# Side-chain substitutions in a minibinder against the methyltransferase RsmD

The target is RsmD from Desulfitibacter, a methyltransferase that modifies a guanine of 16S ribosomal RNA. The site is the exposed edge of a β-sheet, together with the helices and loops that flank it.

Target sequence: MRIISGTAKGRRIFAPKGIKIRPTSDRVKEAIFNTIAPLVNKSDFLDLFAGTGNIGIEALSRGANKCTFVDQSPQAIKFIKTNLANLAFEDRSMIIKGEARKVADRLGDNYDIIFLDPPYGCDLVIPVLKNLNLLLKEAGIVVVETEHKIELPSHCDNFRLVKVSKYGDTQVGYYGF

Starting 65-residue minibinder: DIIIYFYDSRGREREFRLRNRRGLSARARRGRFSFAYRLLRRAFSSGDSALADLLVRLALRLYDR

Computed backbone of the complex, before any changes:
């Protein structure tokens, strides 16, 4: 995988072989960042199922102010640390090992952009989205990557689905207040 | 347990472990985590290793109680 744009454009993001961490494809990543481009620079970004850090690292390369990376997997945490060190992004990063919903329940910060890409087949989109009401700034956006077959609700608490884009077997939903 | 990893001003990896304290309400746990997390973010941003070390110690004392 490679960083598509920004200060680290073209640099590699290490990902494990034979691991059940599904990284966002370069095609989908480019589409997401084209959509959220006006919001990324100087943003506070939350990568809630970070995996290798692919999405949050792209945000940092494109000028995000800070990124918080959350993942439960010790192996994912190791890859996030390795990738941030290789890119010298540590000073704008915070890494949290923990289960996404438990971490979201405890975070007190407001974020401009929250990205979630829960494991396919685990029915985590709605439960996690409900935990995000207190974390998102009023003008912020939640970006959900999930299987194309999942029906994304048009409303979830105060969130409204404002855009859906489909890319083969993947879809990306965008929620705002 | 939830573990926060951050880097001090010398680039050294530091960690803060949030333990599940029995007897605290969900609101109290959220408040203590949020406060400790803000201290760690301030330490992370300071550029002053002495201040960073102090803020880390304060965050740990909050969660060792």
């Amino acid at each position: 995988m490679r960083i598509i744009s920004g200060t680290a454009k073209g640099r590699r993001i290490f990902a494990p072989k034979g691991i059940k961490i599904r990284p966002t494809s370069d095609r989908v990543k480019e589409a997401i960042f084209n959509t959220i481009a006006p919001l990324v620079n100087k943003s506070d970004f939350l990568d809630l199922f970070a995996g290798t850090g692919n999405i949050g690292i792209e945000a940092l390369s494109r000028g995000a102010n800070k990124c918080t990376f959350v993942d439960q997997s010790p192996q994912a945490i190791k890859f996030i640390k390795t990738n941030l060190a290789n890119l010298a992004f540590e000073d704008r990063s915070m890494i949290i090992k923990g289960e996404a919903r438990k971490v979201a329940d405890r975070l007190g910060d407001n974020y401009d952009i929250i990205f979630l890409d829960p494991p396919y087949g685990c029915d985590l989109v709605i439960p996690v989205l409900k935990n995000l009401n207190l974390l998102l700034k009023e003008a912020g956006i939640v970006v959900v990557e999930t299987e194309h077959k999942i029906e994304l609700p048009s409303h979830c608490d105060n969130f409204r689905l404002v855009k859906v884009s489909k890319y083969g077997d993947t879809q990306v939903g965008y929620y705002g207040f | 347990d939830i573990i926060i990893y951050f880097y001090d001003s010398r680039g050294r990896e530091r960690e803060f472990r949030l333990r599940n304290r029995r007897g605290l309400s969900a609101r109290a746990r959220r408040g203590r985590f949020s406060f400790a997390y803000r201290l760690l973010r301030r330490a992370f941003s300071s550029g002053d290793s002495a201040l960073a070390d102090l803020l880390v110690r304060l965050a740990l004392r909050l969660y060792d109680r």

All structures and binding outcomes described here come from computational prediction, and none has been measured.

In the starting model, the binder's first strand pairs through its backbone with target I95 and K97, while its first helix lies across target M94, I96 and the stretch from D105 to D109. Each round makes substitutions in the best binder so far, called the template, and compares the variant with it.

## 1. Round Y5L/R38Q

The Y5L/R38Q variant's affinity for the target is estimated to be lower than the template's. Binder Y5, on the first strand, packs against target I77, K81 and I95, whereas R38, on the first helix, has no stable contact. Leucine may cover that patch less well than a ring, but the variant has no reliable pose in which to check this. The template is retained.

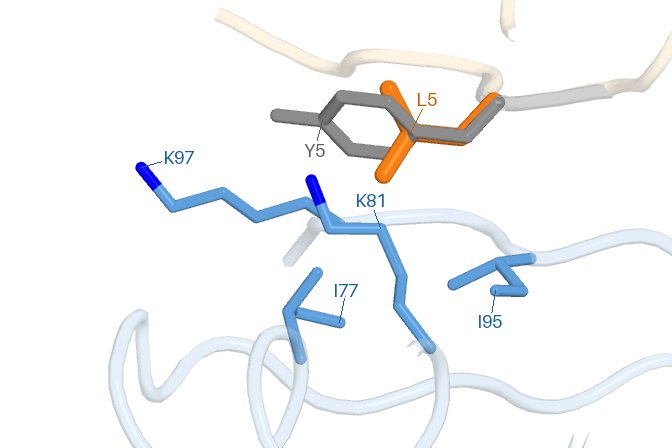
Y5L near target I77, K81, I95 and K97, with the old side chain in gray, the new one in orange and target residues in blue. In every panel, a dashed line is a polar contact in that particular model; the text goes by what most predictions agree on, which may be fewer bonds.

## 2. Round Y5E/L62V

If Y5E/L62V is introduced, binding is predicted to weaken. The complex cannot be modelled with confidence, and the template stands. Binder L62, on the second helix, has no regular partner on the target. Suspicion therefore falls on position 5, where glutamate could attract target K81 but offers little to the isoleucines beside it.

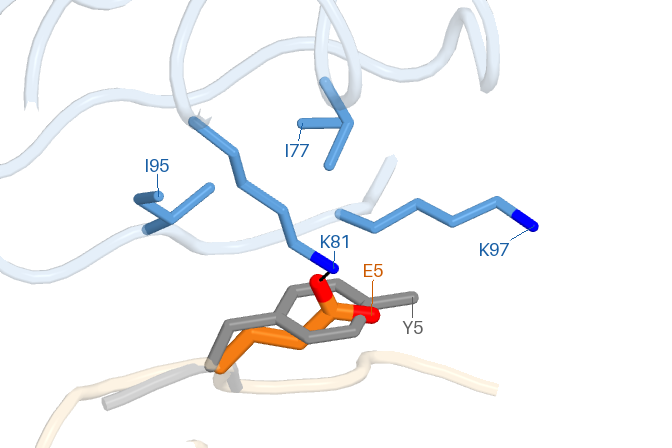
Y5E near target I77, K81, I95 and K97.

## 3. Round F44S/S45D

Against the template, F44S/S45D ties on predicted affinity. On the first helix, binder F44 rests on target D91, R92 and S93; serine gives up this packing and hydrogen-bonds to target K66. At position 45, aspartate turns a hydrogen bond with K66 into a salt bridge. The polar gains may offset the lost packing, and neither substitution is kept.

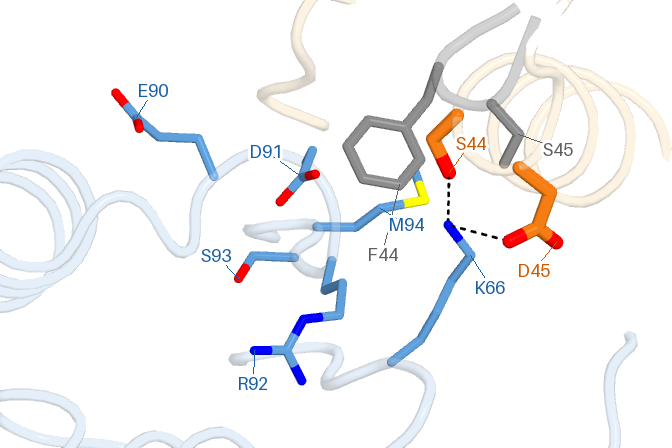
F44S and S45D near target K66 and the segment from E90 to M94.

## 4. Round R29E/F33T

The affinity of R29E/F33T is estimated to be close to the template's. Glutamate removes the like-charge pairing of binder R29 with target R106, but only grazes that arginine. One helical turn along, threonine preserves F33's contact with target R106 and loses the one with L107. The effects may cancel or may both be small, and the template is unchanged.

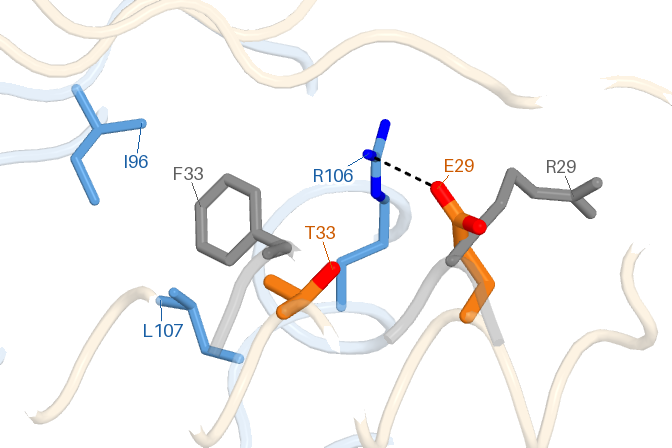
R29E and F33T near target I96, R106 and L107.

## 5. Round I3V/E13A

With I3V/E13A, the predicted result is weaker binding. Binder I3 packs on target K97 and pairs with its backbone, while E13, on the second strand, forms a salt bridge with target K81. Valine shortens the first side chain and alanine removes the charge of the second. With no dependable pose, their effects cannot be separated, and the pair is discarded.

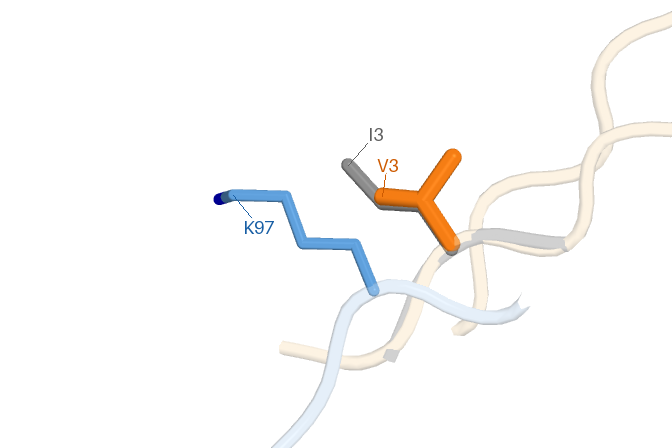
I3V beside target K97.

## 6. Round Y7K/F16V

Y7K/F16V is predicted to beat the template on affinity by a wide margin. Binder Y7, on the first strand, merely packs on target E90; lysine keeps that contact and adds a salt bridge. Position 16, on the second strand, has no stable contact before or after, so the new charge pair is the likelier cause. Binder E13 meanwhile loses its bridge to target K81 and sits near the like-charged E90. This variant becomes the template.

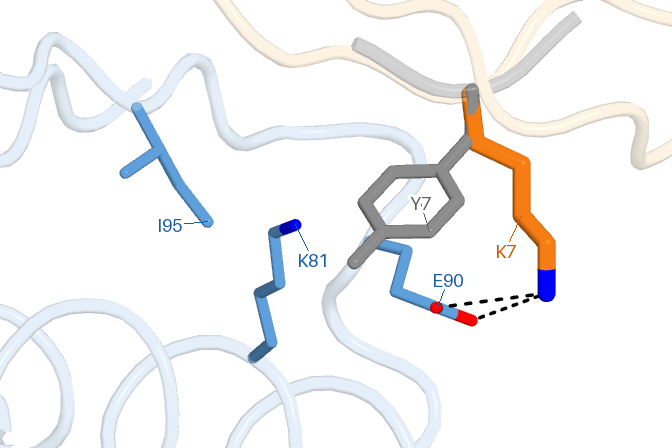
Y7K near target K81, E90 and I95.

## 7. Round F6V/L40F

The F6V/L40F variant's affinity is estimated to be far below the template's. Binder F6 packs on target M94 from the first strand, and L40 brushes the same methionine from the first helix. Shrinking one and enlarging the other may spoil the fit around M94, although no trustworthy pose emerges. Both are dropped.

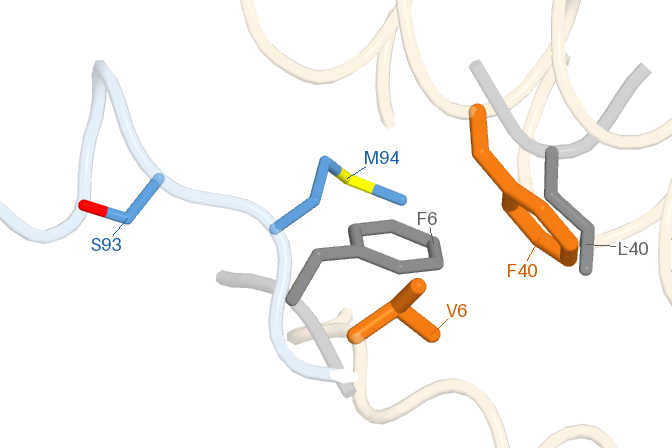
F6V and L40F near target S93 and M94.

## 8. Round I2Y/F33D

If I2Y/F33D is introduced, predicted binding is severely impaired. In the template, which is retained, binder I2 packs on target V103 and F33 on target R106. Tyrosine may be too bulky for the first site, and aspartate removes the ring from the second while adding a charge. The variant's placement is too uncertain to distinguish these explanations.

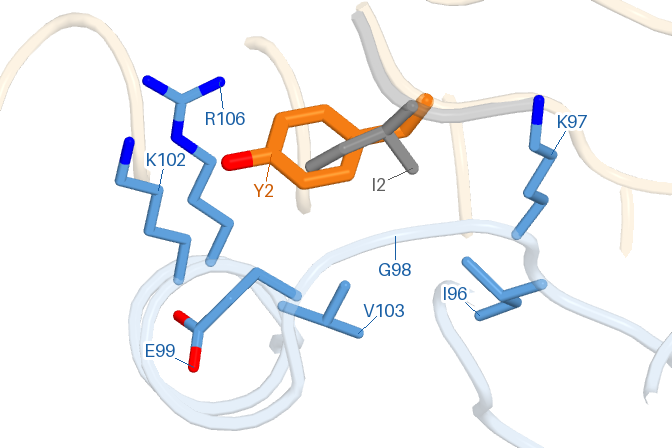
I2Y among target I96 to E99, K102, V103 and R106.

## 9. Round Y5W/Y37F

Against the template, Y5W/Y37F loses heavily on predicted affinity and is set aside. Tryptophan keeps the contacts of binder Y5 and also reaches target K97. Phenylalanine at 37, on the first helix, packs on target M94, I96 and L107 as tyrosine does, and binder E13 even regains its bridge to target K81. The contacts do not explain the loss.

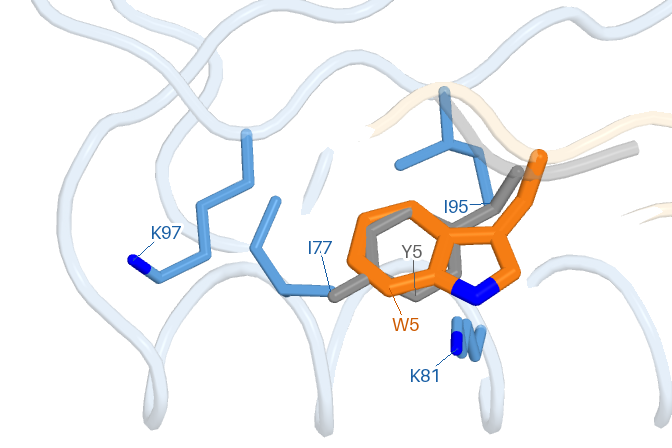
Y5W near target I77, K81, I95 and K97.

## 10. Round I2Q/R29Y

The affinity of I2Q/R29Y is estimated to be much lower than the template's, and no reliable pose is found. Tyrosine removes the positive charge of binder R29 near target R106, while glutamine puts a polar group where I2 meets target V103. Both variants lacking I2 fare poorly, which suggests a preference for a compact hydrophobic residue there. The template stays.

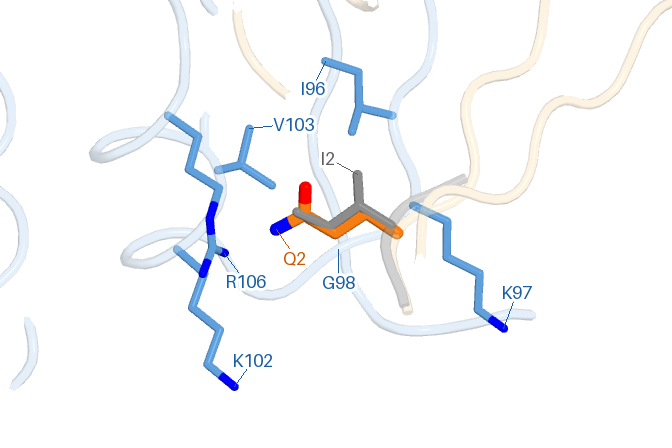
I2Q among target I96, K97, G98, K102, V103 and R106.

## 11. Round F6Y/S34Y

With F6Y/S34Y, binding is expected to deteriorate sharply. The first substitution adds a hydroxyl to the binder ring that packs on target M94. The second puts a large ring on the first helix, where S34 only skims target R106 and G108. Crowding is plausible, but the pose is too uncertain to show it, and neither change is adopted.

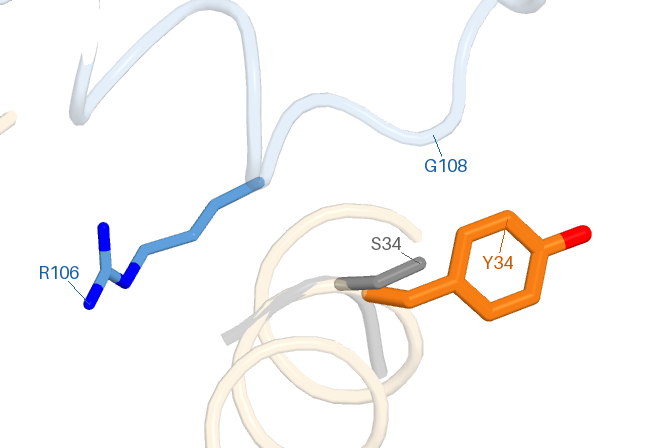
S34Y near target R106 and G108.

## 12. Round Y5H/F6R

Y5H/F6R falls far behind the template on predicted affinity. Histidine offers target I77 and I95 a smaller, more polar ring, and arginine brings a charge to the nonpolar target M94. Both changes plausibly weaken packing along the paired strands, though the complex is not confidently modelled. The template is retained.

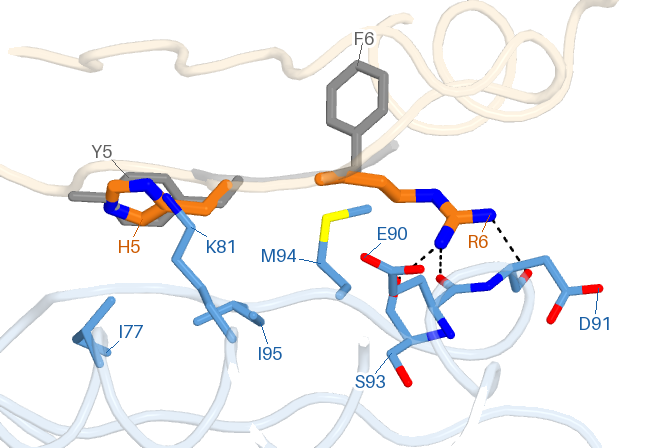
Y5H and F6R near target I77, K81, E90, D91 and S93 to I95.

## 13. Round Y5F/F6M

The Y5F/F6M variant's affinity is estimated to be far lower than the template's, again without a credible pose. These substitutions are conservative: binder position 5 loses only a hydroxyl, and position 6 stays hydrophobic opposite target M94. Hydrophobicity alone therefore seems insufficient for this pair, and the variant is discarded.

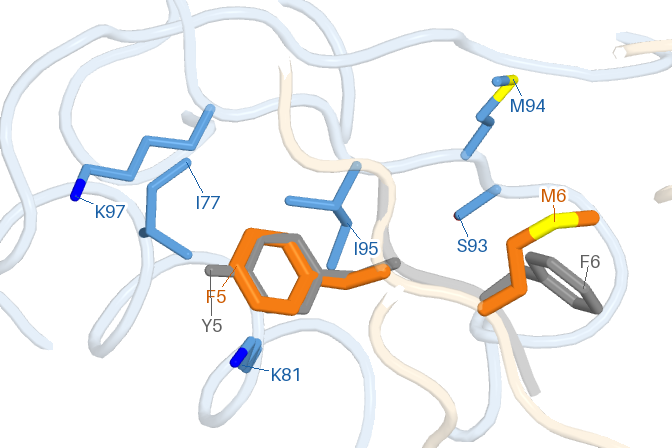
Y5F and F6M near target I77, K81, S93 to I95 and K97.

## 14. Round I4T/Y5M

If I4T/Y5M is introduced, a large loss of binding is predicted. Binder I4 lightly touches target M94, I95 and I96, and threonine makes this position more polar. Methionine replaces the ring of Y5 with a flexible chain. Either could loosen the strand pairing, but no dependable pose is available, and the template stands.

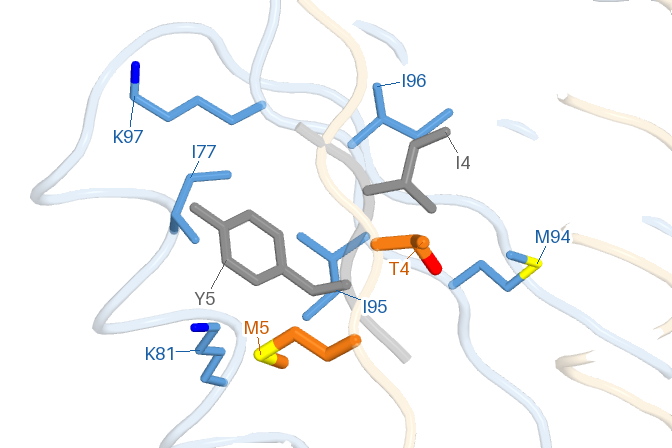
I4T and Y5M, with the variant laid onto the template's pose, near target I77, K81 and M94 to K97.

## 15. Round E13H/A26R

Against the template, E13H/A26R wins on predicted affinity. Histidine replaces the like-charge pairing of binder E13 and target E90 with a hydrogen bond. On the first helix, A26 has no stable contact, whereas arginine reaches target D105 for a salt bridge and N131 for a hydrogen bond. Both changes suit their acidic neighbours and either may account for the gain. They are carried forward together.

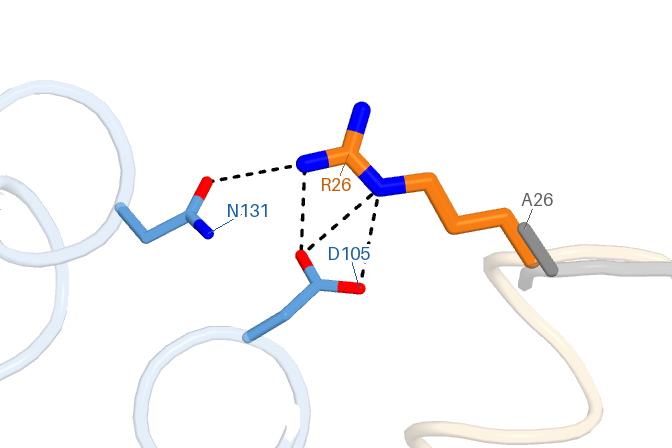
A26R near target D105 and N131.

## 16. Round Y5E/S34R

The affinity of Y5E/S34R is estimated to be far below that of the new template, which is kept. Glutamate preserves the backbone pairing with target I95 and forms a salt bridge to K81, but loses the tyrosine's packing on I77 and I95. Arginine at 34 packs on target L107 and G108, which serine only skims. The hydrogen bonds of binder H13 and R26 also disappear, so the new contacts apparently cannot repay the losses.

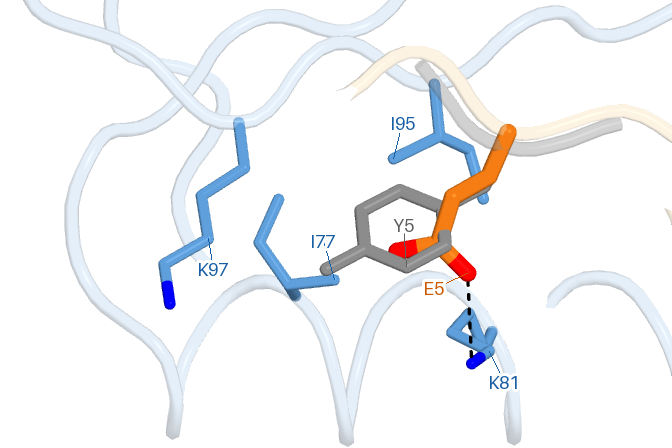
Y5E near target I77, K81, I95 and K97.

## 17. Round F6M/R41K

With F6M/R41K, predicted binding is greatly weakened. Methionine still packs on target M94. Lysine, on the first helix, keeps R41's salt bridge to target D109 and avoids the like-charged K66, but no longer packs on D109. Binder F44 also loses its hold on target D91 to S93, which hints at a shifted helix. Neither substitution is adopted.

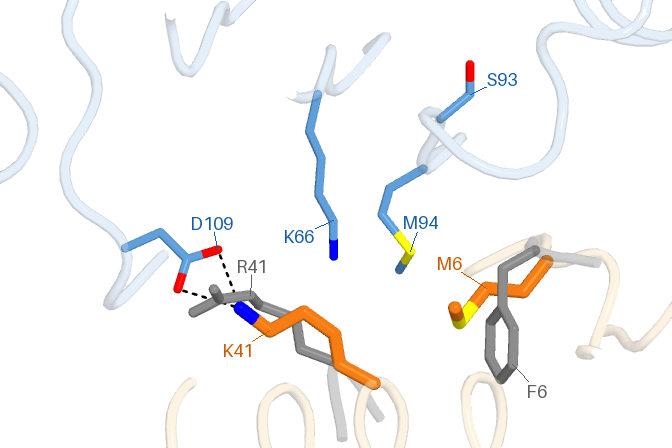
F6M and R41K near target K66, S93, M94 and D109.

## 18. Round F44K/A50R

F44K/A50R is predicted to surpass the template on affinity. Binder F44 packs on target K66 and D91 to M94. Lysine retains the packing on D91 and M94 and hydrogen-bonds to the backbone of target E90, D91 and S93, whose carbonyls can accept bonds from an amine but not from a phenyl ring. Position 50, on the second helix, has no stable contact in either form, so K44 is the likelier source of the gain. Both substitutions are kept.

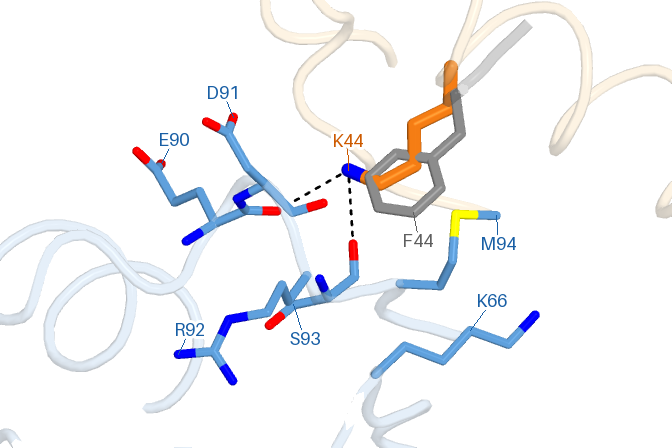
F44K near target K66 and the segment from E90 to M94.

## The resulting design and the preferences of the site

The best design overall carries Y7K/E13H/F16V/A26R/F44K/A50R. Its interface is confidently modelled, and its predicted affinity is far higher than that of the starting binder.

Final sequence: DIIIYFKDSRGRHREVRLRNRRGLSRRARRGRFSFAYRLLRRAKSSGDSRLADLLVRLALRLYDR

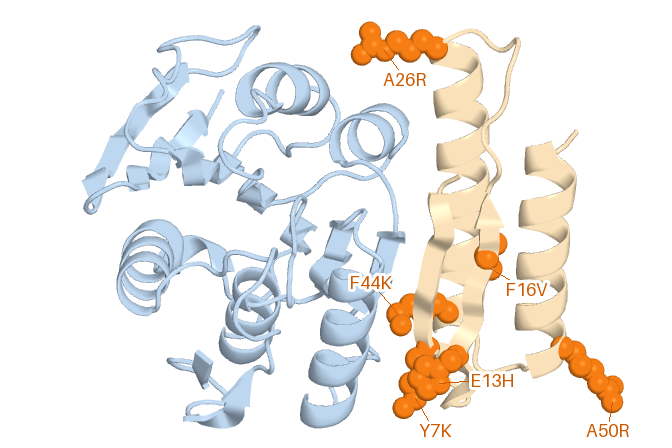
The final complex, with the target in pale blue, the binder in pale orange and the side chains that differ from the start as orange spheres.

The predictions favor a binder that pairs with the target's edge strand at I95 and K97 and packs closely around it. Binder I2 meets target V103, I3 meets K97, I4 meets I96, Y5 covers I77, K81 and I95, and F6 rests on M94. From the helix, binder Y37 covers target M94, I96 and L107, R41 forms a salt bridge with D109, and R30 bonds to the backbone of D105 and L107.

Around this core, the predictions favor positive charges and hydrogen-bond donors facing acidic side chains and free backbone groups: lysine at binder position 7 and histidine at 13 for target E90, arginine at 26 for D105 and N131, and lysine at 44 for the backbone around D91. V16 and R50 accompany predicted gains but have no evident role at the interface.

The changes to avoid are replacements of binder I2, Y5 or F6, even conservative ones at the two aromatic positions, and large side chains at 34. Every variant with such a change is predicted to bind more weakly. Because all substitutions are made in pairs, these preferences for individual positions remain inferences.